Design review of a minibinder against a bacterial HEAT repeat domain-containing protein

The target was a bacterial HEAT repeat domain-containing protein, with this sequence: MNTELAIQFLENHQPMPSDEDLSEKLIQTYDEIRRHFLKVPDKRCISLFLNSFGNIDGFGVYQLVEDVILQFQKEDVIPILIKTLKSDYYSVRYWCAMISANYPSLELLSTLKNLLYEDDFDIKAASLTSLSMYKFEETVEILKKYIEYEIDEELNADAKNILLTFK

The starting minibinder had this sequence: MEEYDEAFEEVVEYYIDFNAVLFPEIGDKERARPWMKYALFKAKKIMREKAAEIGDGDPEEVEELIEEKVAELQEALEELIEEL

This is the structural model for those sequences.
């Protein structure tokens, strides 16, 4: 595997096929590319990986991608996350919401707050998971407002439990 | 109920096996907790999908079994995290 072929592969899969159309060979190649960038970091891969997520979980491989992303300074990652959390692709928003747990920052609060108001349980849950790491006073305000809005008992309880950890 | 139990136990075993590899690779308890939470949400969703495919059980008994299996998974994943 060389870096330019790895970049070309990622450029041709923005996003990857859904799991229903995902061959074992294709996801194995994707994982080899992930492992390549663990050894040979290249900043170009940040945006490419963060925009690569197809539905649903890439046979478990998409959970591993944050290892590549965490090699870079947060100043290189956060501006890209602000964009990908607004992606038209559901899976890009979802997986980037999960990865955002590693980047507690005021810059990401607005985008994560907006995800709490999507009409999808999994997106809301991913945003709450990231916000639980965002130990800011602004986060408390966001969660208190969300609790008044959210009628789903599991999501509401999750948000209340997160607030308890902020004290 | 035996068919449900077998199906749900397969989900529990999958997430235990997967995260037994993932959590040591992460190496940090606090980084692993978001992924434990993910696994619990996904396992519960998959169990409900499998229950709908089987389709012939008492809904209250099936949901109680799901909650029991999710608690079993949570205990196992917390043990994996504590070993980090």
């Amino acid at each position: 595997m060389n870096t330019e072929l790895a970049i070309q592969f990622l450029e041709n899969h923005q996003p990857m096929p859904s799991d229903e159309d995902l061959s074992e060979k294709l996801i194995q190649t994707y994982d080899e590319i992930r492992r390549h960038f663990l050894k040979v970091p290249d900043k170009r891969c940040i945006s490419l990986f963060l925009n690569s997520f197809g539905n649903i979980d890439g046979f478990g491989v998409y959970q591993l991608v944050e290892d590549v992303i965490l090699q870079f300074q947060k100043e290189d990652v956060i501006p890209i996350l602000i964009k990908t959390l607004k992606s038209d692709y559901y899976s890009v928003r979802y997986w980037c919401a999960m990865i955002s747990a590693n980047y507690p920052s005021l810059e990401l609060l607005s985008t994560l707050k907006n995800l709490l108001y999507e009409d999808d349980f999994d997106i809301k849950a991913a945003s709450l998971t990231s916000l639980s790491m965002y130990k800011f006073e602004e986060t408390v305000e966001i969660l208190k407002k969300y609790i008044e809005y959210e009628i789903d008992e599991e999501l509401n309880a999750d948000a209340k439990n997160i607030l308890l950890t902020f004290k | 109920m035996e068919e449900y139990d077998e199906a749900f136990e397969e989900v529990v075993e999958y997430y235990i096996d997967f995260n037994a590899v993932l959590f040591p690779e992460i190496g940090d308890k606090e980084r692993a907790r978001p992924w434990m939470k993910y696994a619990l949400f996904k396992a519960k969703k998959i169990m409900r999908e499998k229950a709908a495919e089987i389709g012939d059980g008492d809904p209250e008994e099936v949901e109680e079994l799901i909650e029991e299996k999710v608690a079993e998974l949570q205990e196992a994943l917390e043990e994996l995290i504590e070993e980090l």

All structures and effects on binding described here were computed, and none has been tested by experiment.

Design 1 introduced F18W, K45E and R48Y into the starting binder. F18, in the first helix, had rested against target G60 and Q63. In the second helix, K45 and R48 had formed salt bridges with target D122 and E154, respectively. The modelled interface improved, and this became the baseline. W18 kept the contact with G60 and added a hydrogen bond to Q63, which tryptophan's ring NH can donate and phenylalanine cannot. That may have helped, but the contacts explain the gain poorly: Y48 found no lasting partner, and E45 put a negative charge near D122.

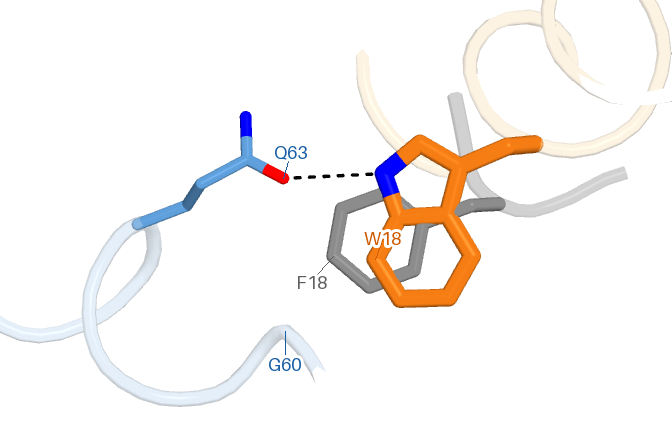
F18W beside target G60 and Q63, with the old side chain in gray, the new one in orange and target residues in blue. In every panel, a dashed line is a polar contact in that particular model; the text counts only contacts that most of the models share.

Design 2 combined W35Y, K37Q and E45R in the second helix. W35 had lain against target Q63, E66, W95 and M98 and hydrogen-bonded to E66. K37 had touched target T129 and paired with D158, while E45 sat near target D122. The mutations were predicted to impair binding severely, and no reliable complex emerged. A smaller ring at 35 and a lost charge at 37 could have outweighed any attraction between R45 and D122.

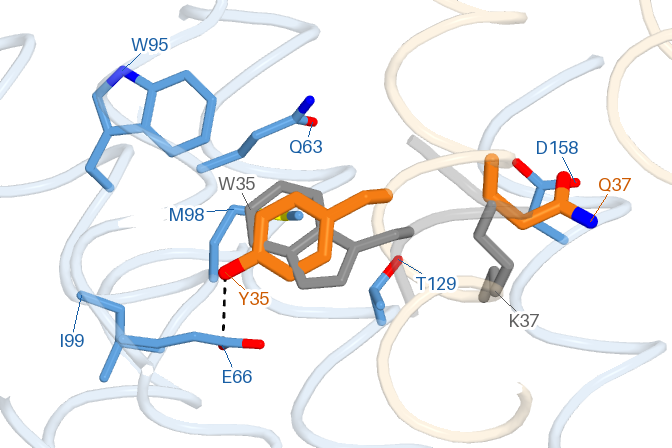
W35Y and K37Q with target Q63, E66, W95, M98, T129 and D158.

Design 3 carried L22P, P34M and E45K. L22 had grazed target Q63 and L64, P34 had nestled against target A101 and M133, and E45 was still beside target D122. It came out far behind in the prediction, with the binder's placement uncertain. Proline may have disrupted the first helix, and methionine may have been too long for the space at 34.

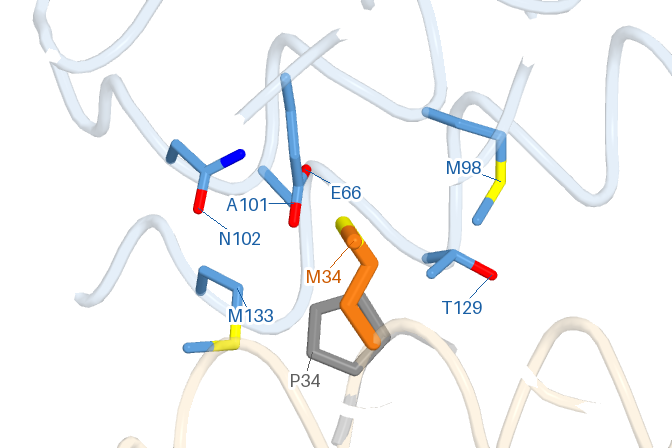
P34M, overlaid on the baseline pose, near target M98, A101, T129 and M133.

Design 4 tested E30R, K42A and E45A in the second helix. E30 had only brushed target M133, K42 had no consistent target partner, and E45 lay near target D122. The modelled interface deteriorated sharply, leaving no dependable binding arrangement. Such sparse original contacts did not account for so large a loss.

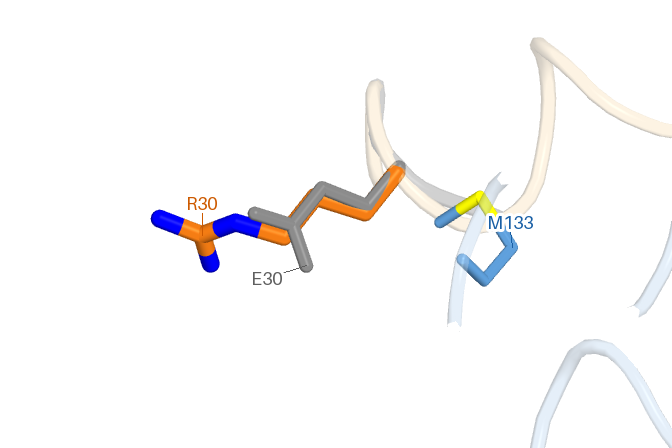
E30R, overlaid on the baseline pose, beside target M133.

Design 5 made the mutations P34T, Y38V and F41V. P34 had met target A101 and M133. Y38 had covered target Q63, Y94, W95 and M98, and F41 had contacted target F121, A125, E154 and D158. The combination was predicted to be highly damaging, and the binder could not be placed with confidence. Valine has far less reach than an aromatic ring and, like threonine, is a poor helix former, so both packing and helix stability may have suffered.

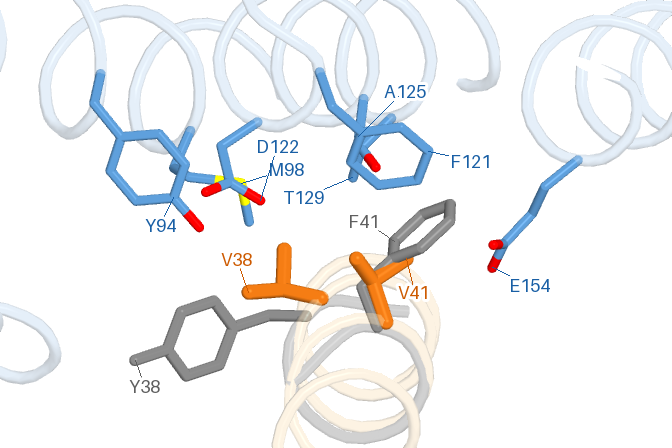
Y38V and F41V, overlaid on the baseline pose, with target Y94, M98, F121, A125 and E154.

Design 6 brought together R31K, P34H and E45N. R31, in the second helix, had formed salt bridges with target E66 and D67 and leaned on L70. P34 had sat against target A101 and M133, and E45 near D122. In the prediction it fell far behind the baseline and gave no trustworthy complex. Lysine keeps the charge but lacks arginine's broad, branched tip for engaging neighboring acids, and histidine may have crowded position 34. Neither effect was isolated.

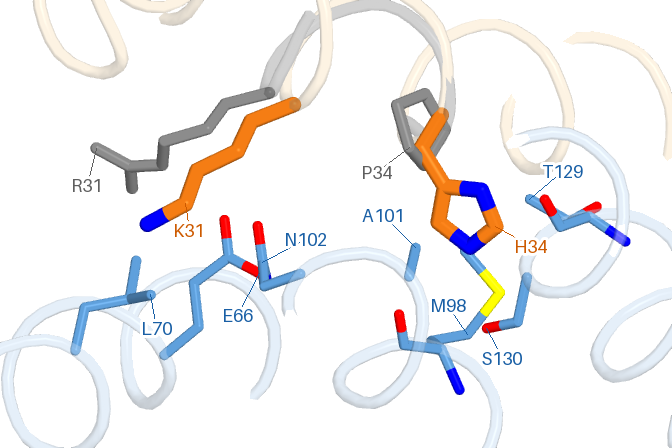
P34H and R31K, overlaid on the baseline pose, with target E66, L70, M98, A101 and T129.

Design 7 introduced I26L, F41Y and Y48R. Neither I26, in the first helix, nor Y48 had held a lasting target contact, whereas F41 had lain against target F121, A125, E154 and D158. These mutations were predicted to improve binding, and all were carried into the new baseline. Y41 stayed against F121 and A125 and hydrogen-bonded to D158, R48 recovered the original salt bridge with E154, and L26 lightly touched target E66 and D67. Binder E30 also settled against target M133. Tyrosine plausibly suited a nonpolar patch with an acidic edge, although the credit could not be divided among the mutations.

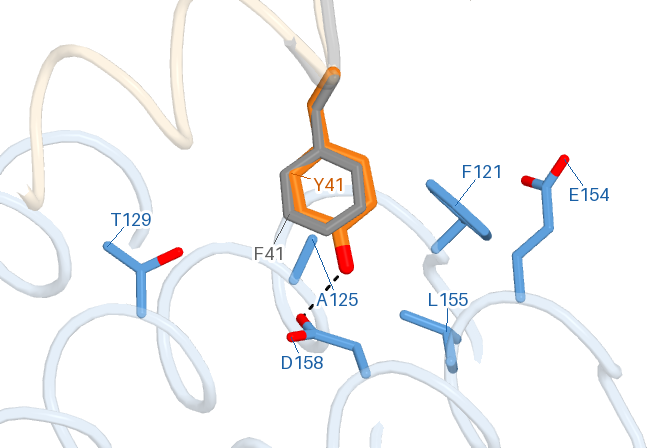
F41Y with target F121, A125, E154 and D158.

Design 8 combined E30D, R31L and E45K. E30 had rested on target M133, R31 had paired with target E66 and D67 and touched L70, and E45 remained near target D122. A large loss of binding was predicted, with no well-defined complex. Leucine cannot form the salt bridges of R31, and the shorter aspartate may have fallen short of M133. Every design that replaced E45 had now fared badly, even when restoring a positive charge, but each had also changed other positions.

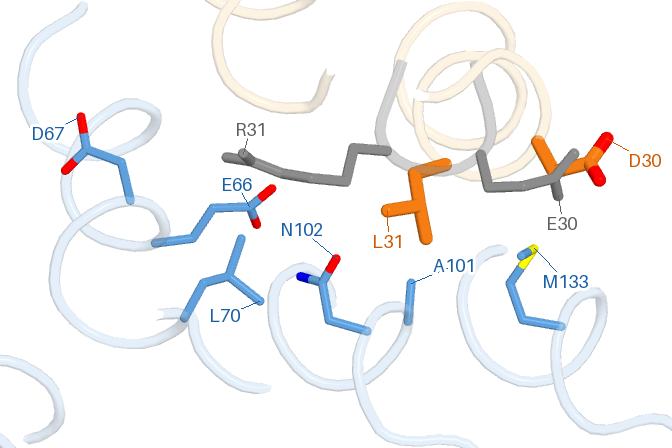
R31L and E30D with target E66, D67, L70 and M133.

Design 9 tested V21S, W35Y and Y41R. V21, in the first helix, had no regular target partner. W35 had spanned target Q63, E66, W95 and M98, and Y41 had contacted target F121, A125 and D158. The modelled interface deteriorated greatly, and the binder's position was unresolved. Shrinking one aromatic side chain and removing another probably cost nonpolar packing on both patches.

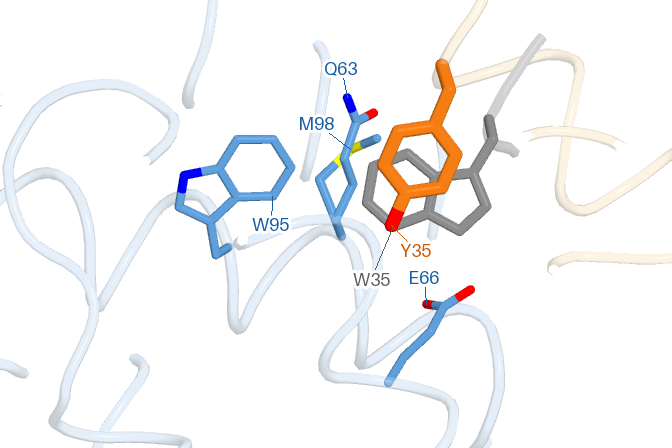
W35Y with target Q63, E66, W95 and M98.

Design 10 carried W18S, W35K and K37T. W18 had touched target G60 and hydrogen-bonded to Q63, W35 had occupied the target surface around E66, W95 and M98, and K37 had reached target T129 and D158. This set was predicted to be severely damaging and yielded no credible pose. Serine and lysine cannot reproduce tryptophan's broad, flat surface, and threonine cannot form a salt bridge, so several anchors were probably lost at once.

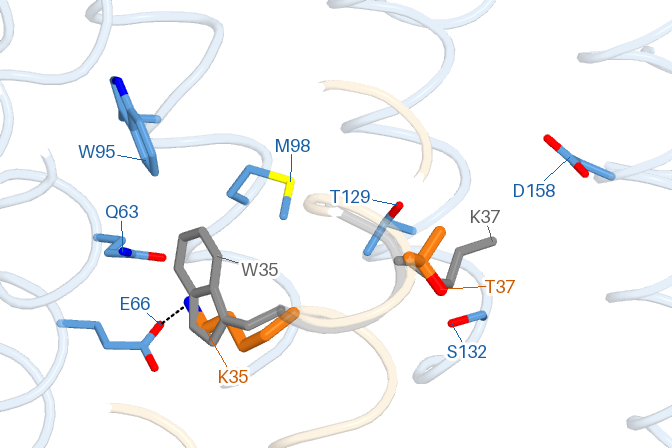
W35K and K37T with target Q63, E66, W95, M98, T129 and D158.

Design 11 made the single mutation K37R. The lysine had lain against target T129 and formed a salt bridge with D158. Arginine came out ahead in the prediction and was kept in the baseline. R37 preserved both interactions and added a hydrogen bond to T129. Its guanidinium group offers several hydrogen-bond donors, which likely let it serve the threonine and the aspartate together.

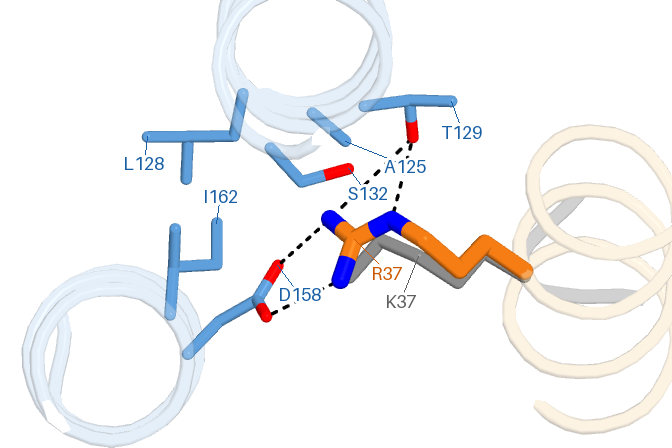
K37R with target A125, L128, T129, S132, D158 and I162.

Design 12 made Y41R alone. The tyrosine had rested on target F121 and A125 while hydrogen-bonding to D158. The mutation was predicted to impair binding greatly. R41 kept A125 and formed a salt bridge with D158, and binder R37 gained a contact with target I162, but the packing against F121 disappeared. The ring apparently mattered more than another charge pair, perhaps because R37 already engaged D158.

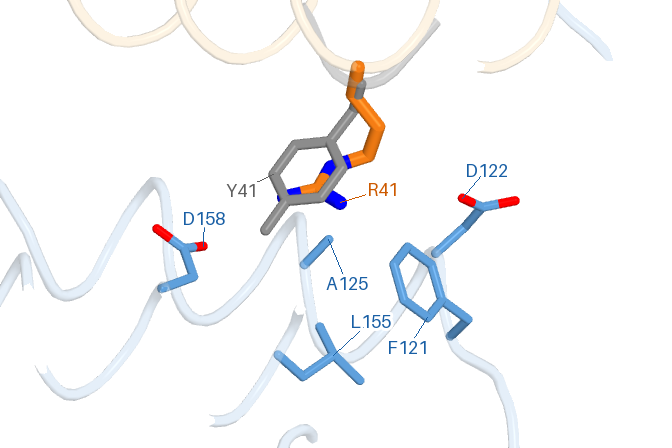
Y41R with target F121, D122, A125, L155 and D158.

Design 13 changed only P34, to give P34A. The proline had fitted against target A101 and M133. The modelled interface deteriorated markedly. A34 made only glancing contact with target M98, A101, T129 and M133. Proline's compact ring may both fill this spot and fix the local backbone, a reading consistent with the methionine, threonine and histidine variants, although those carried other mutations.

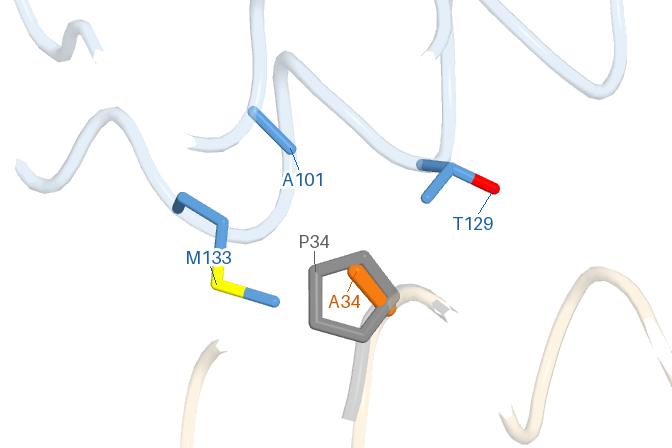
P34A with target A101, T129 and M133.

Design 14 combined W35Y, R37K and Y41R. W35 had contacted target Q63, E66, W95 and M98, R37 had bonded to target T129 and D158, and Y41 had met target F121, A125 and D158. It finished far behind in the prediction, without a reliable complex. R37K undid a predicted gain and Y41R had been damaging alone, so the result said little about W35Y itself.

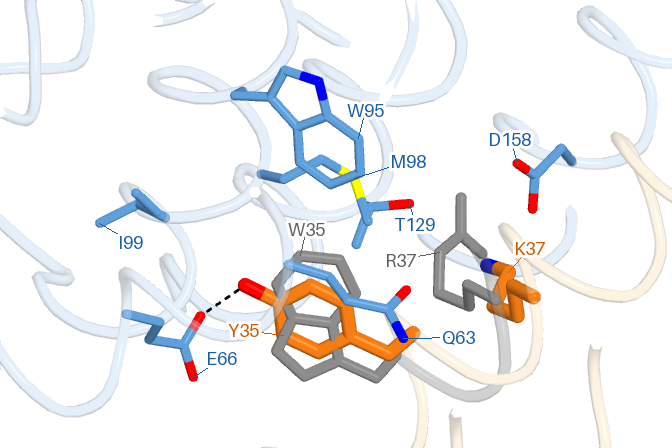
W35Y and R37K with target Q63, E66, W95, M98, T129 and D158.

Design 15 introduced R31N, K42F and R48Q. R31 had paired with target E66 and D67 and touched L70, K42 had skimmed target I56, and R48 had paired with target E154. Binding was predicted to be strongly impaired, and no convincing arrangement was found. All three mutations removed positive charges facing an acidic target, and the loss of salt bridges at both ends of the interface was a likely cause.

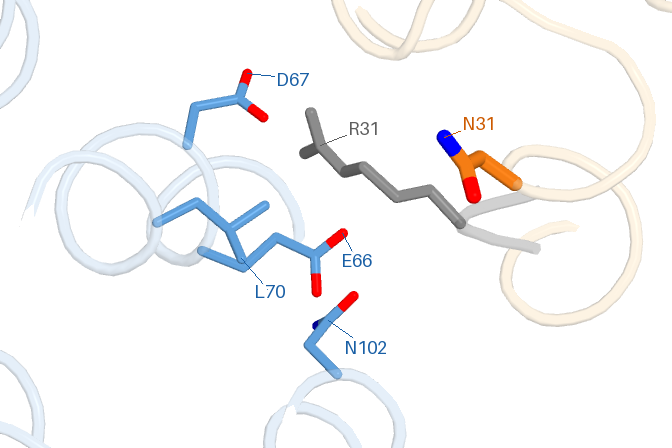
R31N with target E66, D67, L70 and N102.

The best design overall was design 11, which differed from the start by F18W, I26L, K37R, F41Y and K45E. It came out far ahead of the starting binder in the prediction, with a confidently modelled interface. Its sequence was: MEEYDEAFEEVVEYYIDWNAVLFPELGDKERARPWMRYALYKAKEIMREKAAEIGDGDPEEVEELIEEKVAELQEALEELIEEL

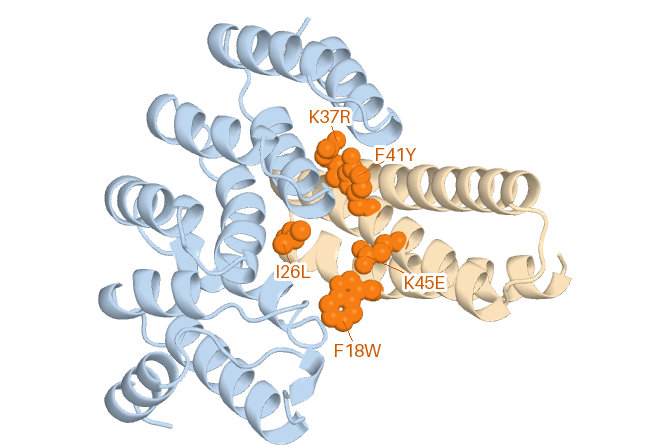
The final complex, with the target in pale blue, the binder in pale orange and the side chains that differ from the start as orange spheres.

The predictions favored a binder whose second helix laid rings against the target's nonpolar patches and reached its acids with long, positive side chains. Single mutations gave the firmest evidence: proline over alanine at 34 against target A101 and M133, arginine over lysine at 37 for target T129 and D158, and tyrosine over arginine at 41 against target F121 and A125. Combined mutations also supported keeping W35 and Y38 over target W95 and M98, R31 at target E66 and D67, R48 at target E154, and W18 beside target Q63. E45 remained unexplained, since it faced a like charge and was never changed alone. The predictions argued against shrinking the aromatic side chains, replacing P34, stripping the positive charges that paired with target acids, or trading the ring at 41 for another salt bridge.